Student: The target is serine acetyltransferase: MRMPRVLARMKEDIDTAKSHDPAAKSSLEVALTYAGVHAVWGHRVAHAMWKRRGLRLPARAVSQLNRFLTGVEIHPGAQIGRRFFIDHGMGVVIGETTEIGDDVMIYHGVTLGGASSEDVKRHPTVEDGVMIGTGAKVLGNITLGEGSRIGANAVVIKDVPARNTAVGIPSRTKPKTAEEEYFIDPAMYI

The starting design is an 86-residue minibinder: GDDDDDEKKKKKIKKKIVKKLEKEIKELLEEVKKGSALFFYAIILLFIFFAFKKSAKKDDFDDDEFIEMIIGFALFIFRFKKKIKQ

Here is the predicted structure of the unmutated complex.
């Protein structure tokens, strides 16, 4: 039997949440209660509308309703890949020109923000497999390289090379250790 | 042929789904009281729905996009009902 593409994608989102959150006991629990998963699903509605010129105002309205209902603000222009997981979700802001790859995870309070008043690509590019700790502020047209990790409350204003860790205010980068490559760093969670 | 009949059946089913969803949104609006943030956002939900309905009437969305939109509206109603209970 053919599963509709949207249902397959939603199942993928649920499975992703379960893989990251040991508190996620069942798919039904995730589907009914996870605000971060709902925020991604609501964003897909907003983004679909945004791609149609005549529906951009309704798209912005969808994003604001989504924010009201979930606590997560994602501009309808943001491009988000597969298996994106937002944990908790309160206070997340993702700007219009943000590009997020596959298998990215972020926590509550993360900002993917712009640093230019010009109407150009001005928000971050987050490559595959990146993890962004609670409260981090990633600002401007910068790239978080594949597999990098952003520490809690870091202020990131420069590119982060692949598989590096950025911490501090403003952040600095260093190569990940073998331990960091292998295990999730508890300092990036609550 | 069979393909034409399938397309007519799909359009009829889509129309029924949209009408049912519209009824649910209007009932939600009646449940909330004027002058609250809930009423304001219920009006926003209705505005978004009419924009969707106009575009769906023109068959602007493919089948996957239509299903995504319907599920999205159902999700919005579900979360809205949770807010009413709070």
């Amino acid at each position: 039997m053919r599963m509709p593409r949207v249902l397959a994608r939603m199942k993928e989102d649920i499975d992703t949440a379960k893989s990251h959150d040991p508190a996620a006991k069942s798919s039904l629990e995730v589907a009914l209660t996870y605000a971060g998963v709902h925020a991604v699903w609501g964003h897909r509605v907003a983004h679909a509308m945004w791609k149609r010129r005549g529906l951009r105002l309704p798209a912005r309205a969808v994003s604001q309703l989504n924010r009201f209902l979930t606590g997560v603000e994602i501009h309808p222009g943001a491009q988000i890949g597969r298996r994106f997981f937002i944990d908790h979700g309160m206070g997340v802001v993702i700007g219009e020109t943000t590009e997020i790859g596959d298998d990215v995870m972020i926590y509550h309070g993360v900002t993917l923000g712009g640093a230019s008043s010009e109407d150009v690509k001005r928000h971050p590019t987050v490559e595959d497999g990146v993890m962004i700790g609670t409260g981090a502020k990633v600002l401007g047209n910068i790239t978080l390289g594949e597999g990098s990790r952003i520490g809690a409350n870091a202020v990131v204003i420069k590119d982060v090379p692949a598989r590096n860790t950025a911490v501090g205010i403003p952040s600095r980068t260093k190569p990940k250790t073998a331990e960091e490559e292998y295990f999730i760093d508890p300092a990036m969670y609550i | 042929g069979d393909d034409d009949d399938d397309e007519k059946k799909k359009k009829k089913i889509k129309k029924k789904i949209v009408k049912k969803l519209e009824k649910e949104i209007k009932e939600l609006l009646e449940e909330v009281k004027k002058g609250s943030a809930l009423f304001f956002y219920a009006i926003i939900l209705l505005f978004i729905f009419f924009a969707f309905k106009k575009s769906a009437k023109k068959d602007d969305f493919d089948d996957d996009e239509f299903i995504e939109m319907i599920i999205g509206f159902a999700l919005f109603i579900f979360r809205f009902k949770k807010k009413i209970k709070q």

How does it sit?

Tutor: Its second and third helices lie across a largely hydrophobic, helical surface, with salt bridges to target Arg5 and Arg52. All structures and binding outcomes here are computed, not measured.

Student: Binder Asp3, in the first helix, has no stable target contact. Would the D3S mutant be preferred over the starting design?

Tutor: No, neither is predicted to bind better. Serine makes no lasting contact either, which probably explains it. The starting design remains our template, the best so far.

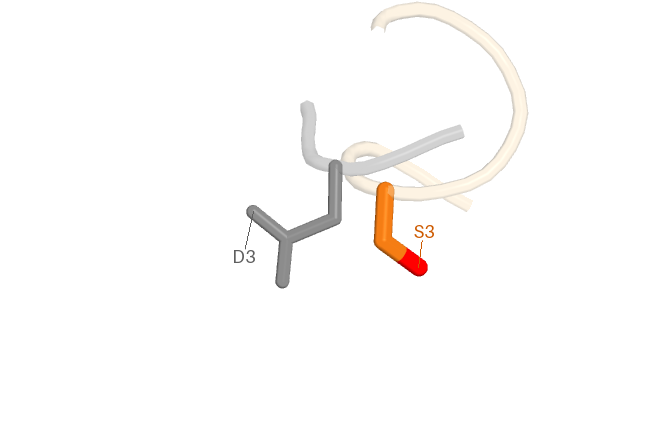
D3S, with the old side chain gray and the new one orange; target residues, otherwise blue, are too distant to appear. Only one of the repeated predictions is pictured each time, with dashes for its possible hydrogen bonds; the discussion ignores those that don't recur across predictions.

Student: Binder Glu68, in the third helix, rests against target Val6 and Arg44. Is E68M a good or bad idea?

Tutor: Good: predicted affinity rises, and this mutant becomes the template. Methionine keeps both partners, while binder Ser55 gains target Leu55 and binder Arg79 gains target Ala35. An uncharged chain may suit this greasy neighbourhood better.

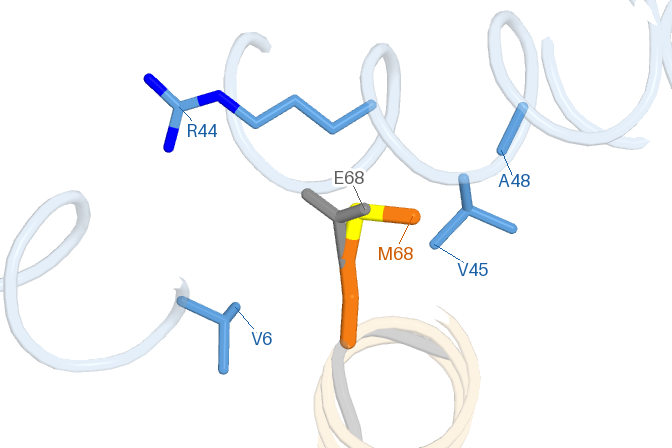
E68M beside target Val6, Arg44, Val45 and Ala48.

Student: Binder Tyr41, in the second helix, touches target Leu65 and Phe68. Would Y41F leave binding unaffected?

Tutor: Yes, essentially, in the prediction. Phenylalanine meets the same residues, suggesting that the hydroxyl adds little. The template keeps tyrosine.

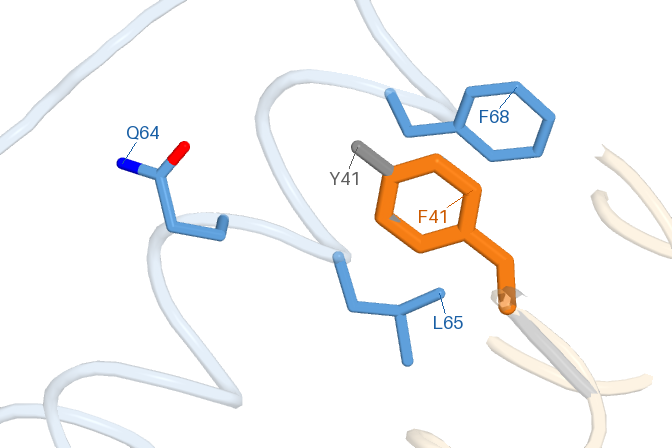
Y41F beside target Gln64, Leu65 and Phe68.

Student: In the binder's third helix, Asp64 grazes target Arg5 and Val6, and Met69 lies against target Val45 and Met49. Which way does binding move with D64T plus M69S?

Tutor: Sharply downward, by prediction. The mutant cannot be placed reliably, so its contacts are unknown. Serine may sacrifice hydrophobic packing, but either mutation could be responsible.

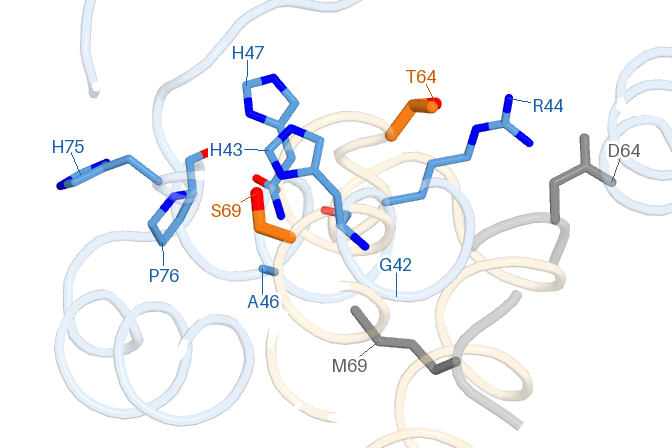
D64T and M69S overlaid on the template's pose, with target residues including Gly42, His43, Arg44 and His47.

Student: Binder Ile44, in the second helix, brushes target Ala61 and Leu65; binder Phe80, in the third, touches target Leu69. What affinity change is expected from I44S with F80M?

Tutor: A large decrease. No dependable pose emerges to explain it. Losing isoleucine and a ring might loosen the binder's own packing, though their effects cannot be separated.

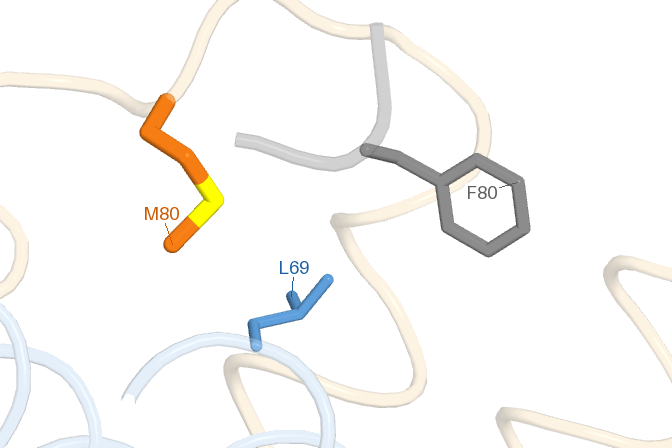
F80M overlaid on the template's pose, beside target Leu69.

Student: Binder Phe52, in the second helix, skims target Met49. Binder Arg79, in the third, contacts target Ala35, His38, Leu69 and Thr70, hydrogen-bonding to His38 and the Leu69 backbone. After F52L and R79E, does the binder attach better?

Tutor: No, it is predicted to attach far less well. Leu52 settles against target Met49, while Glu79 keeps only the His38 bond and Leu69 packing. Glutamate cannot donate a hydrogen bond to a backbone carbonyl, a plausible cost, although neither mutation is isolated.

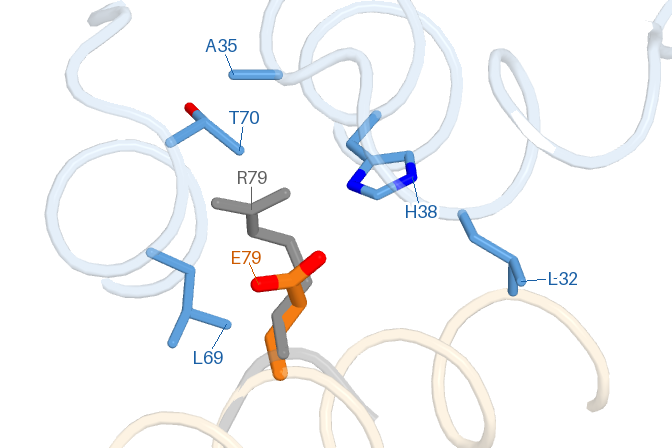
R79E among target Leu32, Ala35, His38, Leu69 and Thr70.

Student: Binder Glu65, in the third helix, forms a salt bridge with target Arg52. Would E65Y be preferred over the template?

Tutor: No, the template is predicted to bind far better. Tyrosine lies against target Ala48 and Arg52, but the bridge disappears, as does binder Asp60's backbone hydrogen bond to Arg52. The added packing apparently cannot replace those polar links.

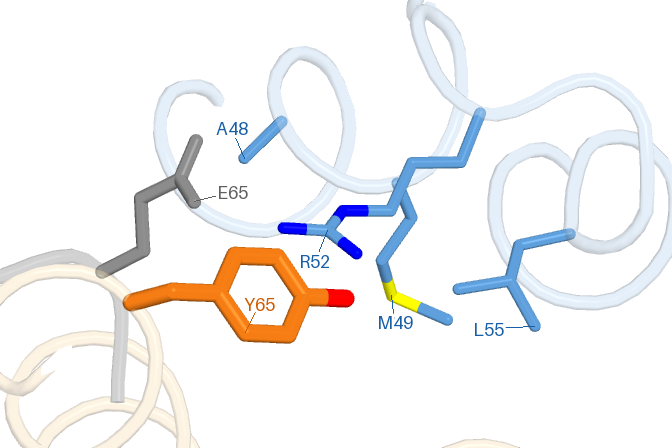
E65Y beside target Ala48, Met49, Arg52 and Leu55.

Student: Binder Lys83, late in the third helix, leans on target Phe68 and Leu69. K83M: good idea or bad?

Tutor: Neither. Modelled binding holds steady, and lysine stays. Methionine keeps both partners, so the chain's nonpolar length probably matters more than its charge.

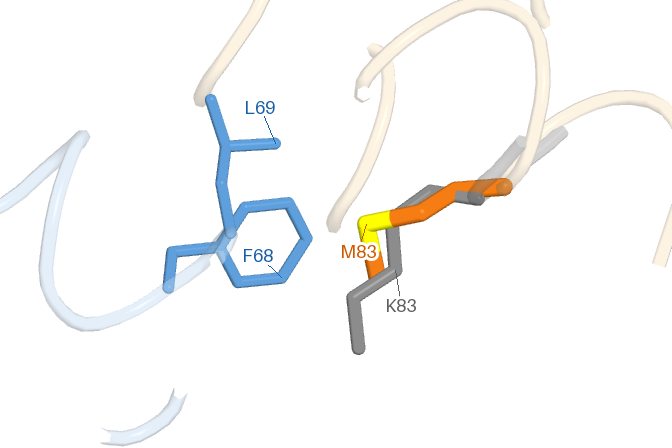
K83M beside target Phe68 and Leu69.

Student: Back to binder Asp64, just reaching target Arg5 and Val6, and Met69, against target Val45 and Met49. Is it true that D64E with M69V leaves binding unaffected?

Tutor: Yes, predicted binding is essentially level, and the template stands. Glu64 contacts target Pro4 and Arg5 and hydrogen-bonds to the Arg5 and Val6 backbone, while Val69 only grazes target Val45. A gain may offset a loss.

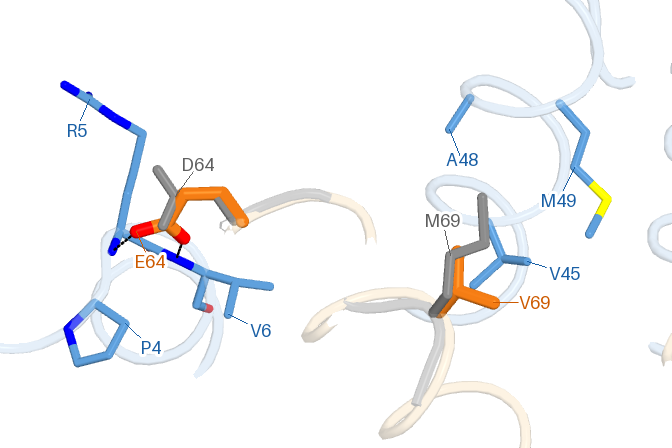
D64E and M69V with target Pro4, Arg5, Val6, Val45, Ala48 and Met49.

Student: Binder Leu75, midway along the third helix, sits against target His38 and Trp41. In which direction does L75T move binding?

Tutor: Neither direction, as computed, so leucine stays. Threonine retains His38 but loses Trp41, suggesting that the tryptophan contact is dispensable.

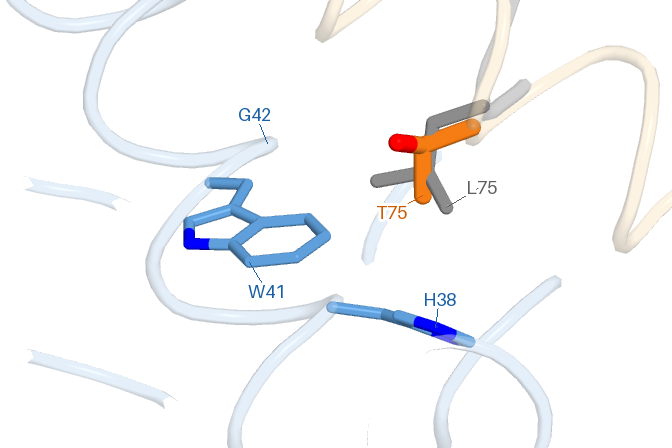
L75T beside target His38, Trp41 and Gly42.

Student: On that helix, binder Ile71 touches target Met10, and Arg79 has its bonds to target His38 and the Leu69 backbone. What is the expected affinity change for I71L with R79Y?

Tutor: None to speak of, and neither is kept. Leu71 switches to target Val6. Tyr79 loses the backbone bond but still bonds to target His38 and presses against His38, Leu69 and Thr70. That broad coverage may be what glutamate lacks.

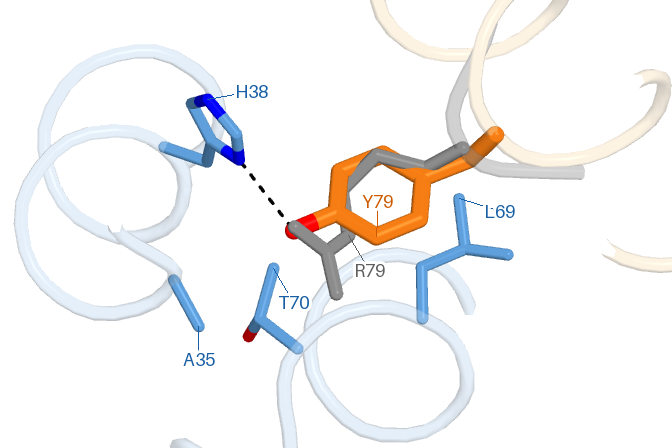
R79Y among target Ala35, His38, Leu69 and Thr70.

Student: Binder Phe61, in the loop before the third helix, rests on target Arg52, and binder Phe80 on target Leu69. Does the binder attach better after F61A and F80L?

Tutor: No, predicted attachment is far weaker, with no trustworthy pose. Removing the ring beside Arg52 might unsettle the loop, but this pair alone cannot assign blame.

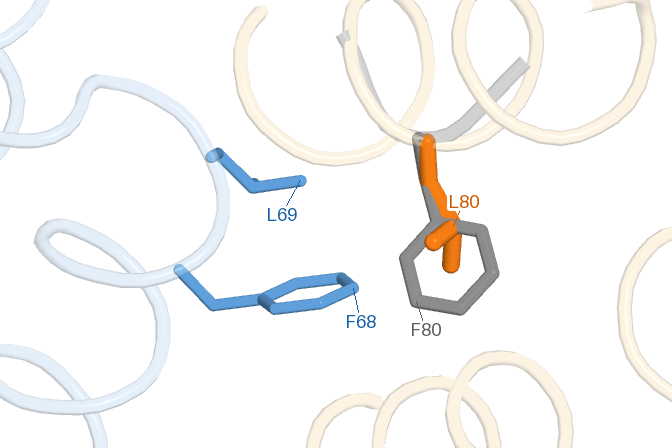
F80L beside target Phe68 and Leu69.

Student: In that loop, binder Asp60 makes a backbone hydrogen bond to target Arg52, which Phe61 also touches. Would the mutant with D60W and F61D be preferred over the template?

Tutor: No, the prediction strongly favors the template, and the mutant's placement is uncertain. Both mutants lacking Phe61 fare badly, hinting that its ring matters, though each carries another mutation.

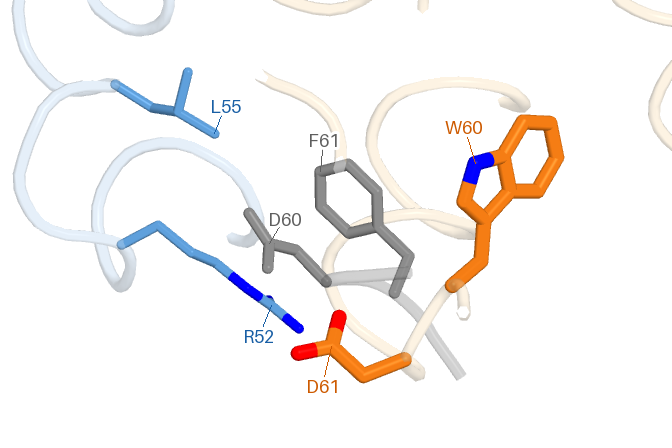
D60W and F61D overlaid on the template's pose, beside target Arg52 and Leu55.

Student: Binder Gly72, in the third helix, scarcely reaches target Val45. Is G72F a good or bad idea?

Tutor: Bad: computed binding drops steeply. The ring reaches target Val45 and Val62, but binder Ile48, Ser55 and Leu75 lose target Pro58, Leu55 and Trp41, respectively. Its bulk probably wedges the surfaces apart.

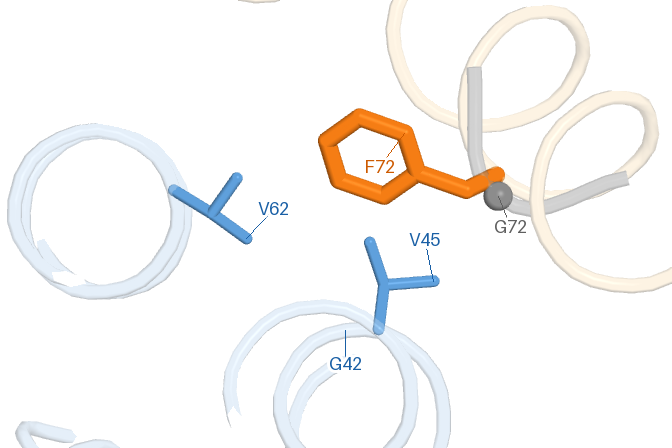
G72F among target Gly42, Val45 and Val62.

Student: On the same helix, binder Phe78 touches target Leu32, and Phe80 touches target Leu69. Would F78Y with F80L leave binding unaffected?

Tutor: No, predicted binding rises, and both join the template. Each keeps its partner, and Tyr78 adds a hydrogen bond to the Leu32 backbone. Binder Ile48 also gains target Met49 and Leu65 while losing Pro58. The hydroxyl is a plausible contributor, but neither mutation can take sole credit. Since Leu80 is tolerated here, F61A looks the likelier cause of that earlier drop.

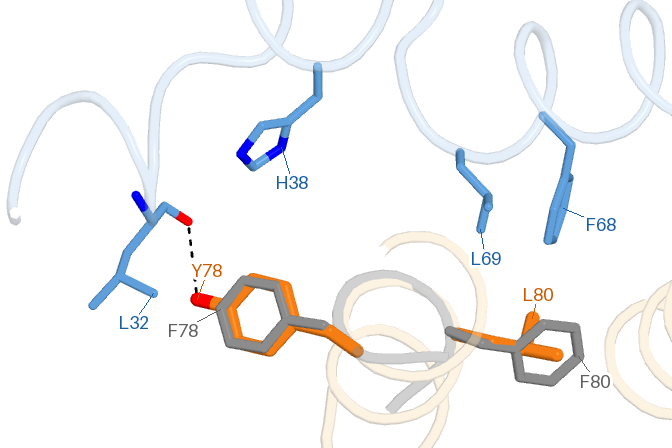
F78Y and F80L with target Leu32, His38, Phe68 and Leu69.

Student: Which design comes out best overall?

Tutor: The one carrying E68M, F78Y and F80L: GDDDDDEKKKKKIKKKIVKKLEKEIKELLEEVKKGSALFFYAIILLFIFFAFKKSAKKDDFDDDEFIMMIIGFALFIYRLKKKIKQ

It is predicted to bind far better than the start, with a confidently modelled interface.

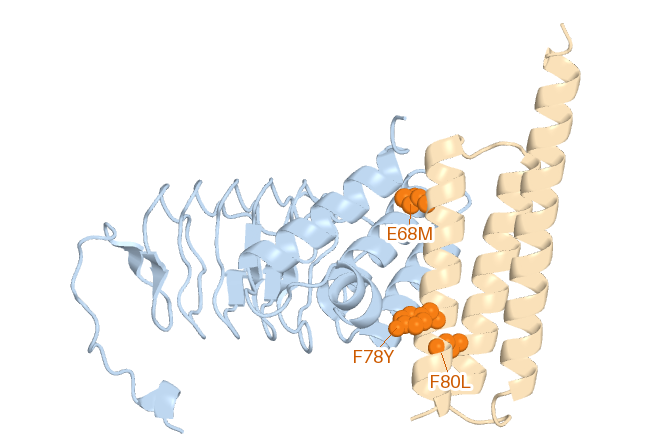
The final complex, with the target pale blue, the binder pale orange, and the E68M, F78Y and F80L side chains as orange spheres.

Student: So what does this target want from a binder?

Tutor: The predictions favor a broad hydrophobic face. Binder Tyr41, Phe47, Ile48 and Phe76 cover the target stretch from Leu57 to Leu69, while binder Met68 and Met69 meet target Val6, Arg44, Val45 and Met49. Around that face, they favor glutamate at binder position 65 and probably a ring at 61, both facing target Arg52; a large hydrogen-bonding residue at 79, facing target His38; and tyrosine at 78 together with leucine at 80. Binder positions 41, 75 and 83 allow some variation.

They disfavor bulk at binder position 72 and losing the salt bridge at 65. Less certainly, because the mutations come in pairs, they argue against glutamate at 79 and serine at 44 or 69.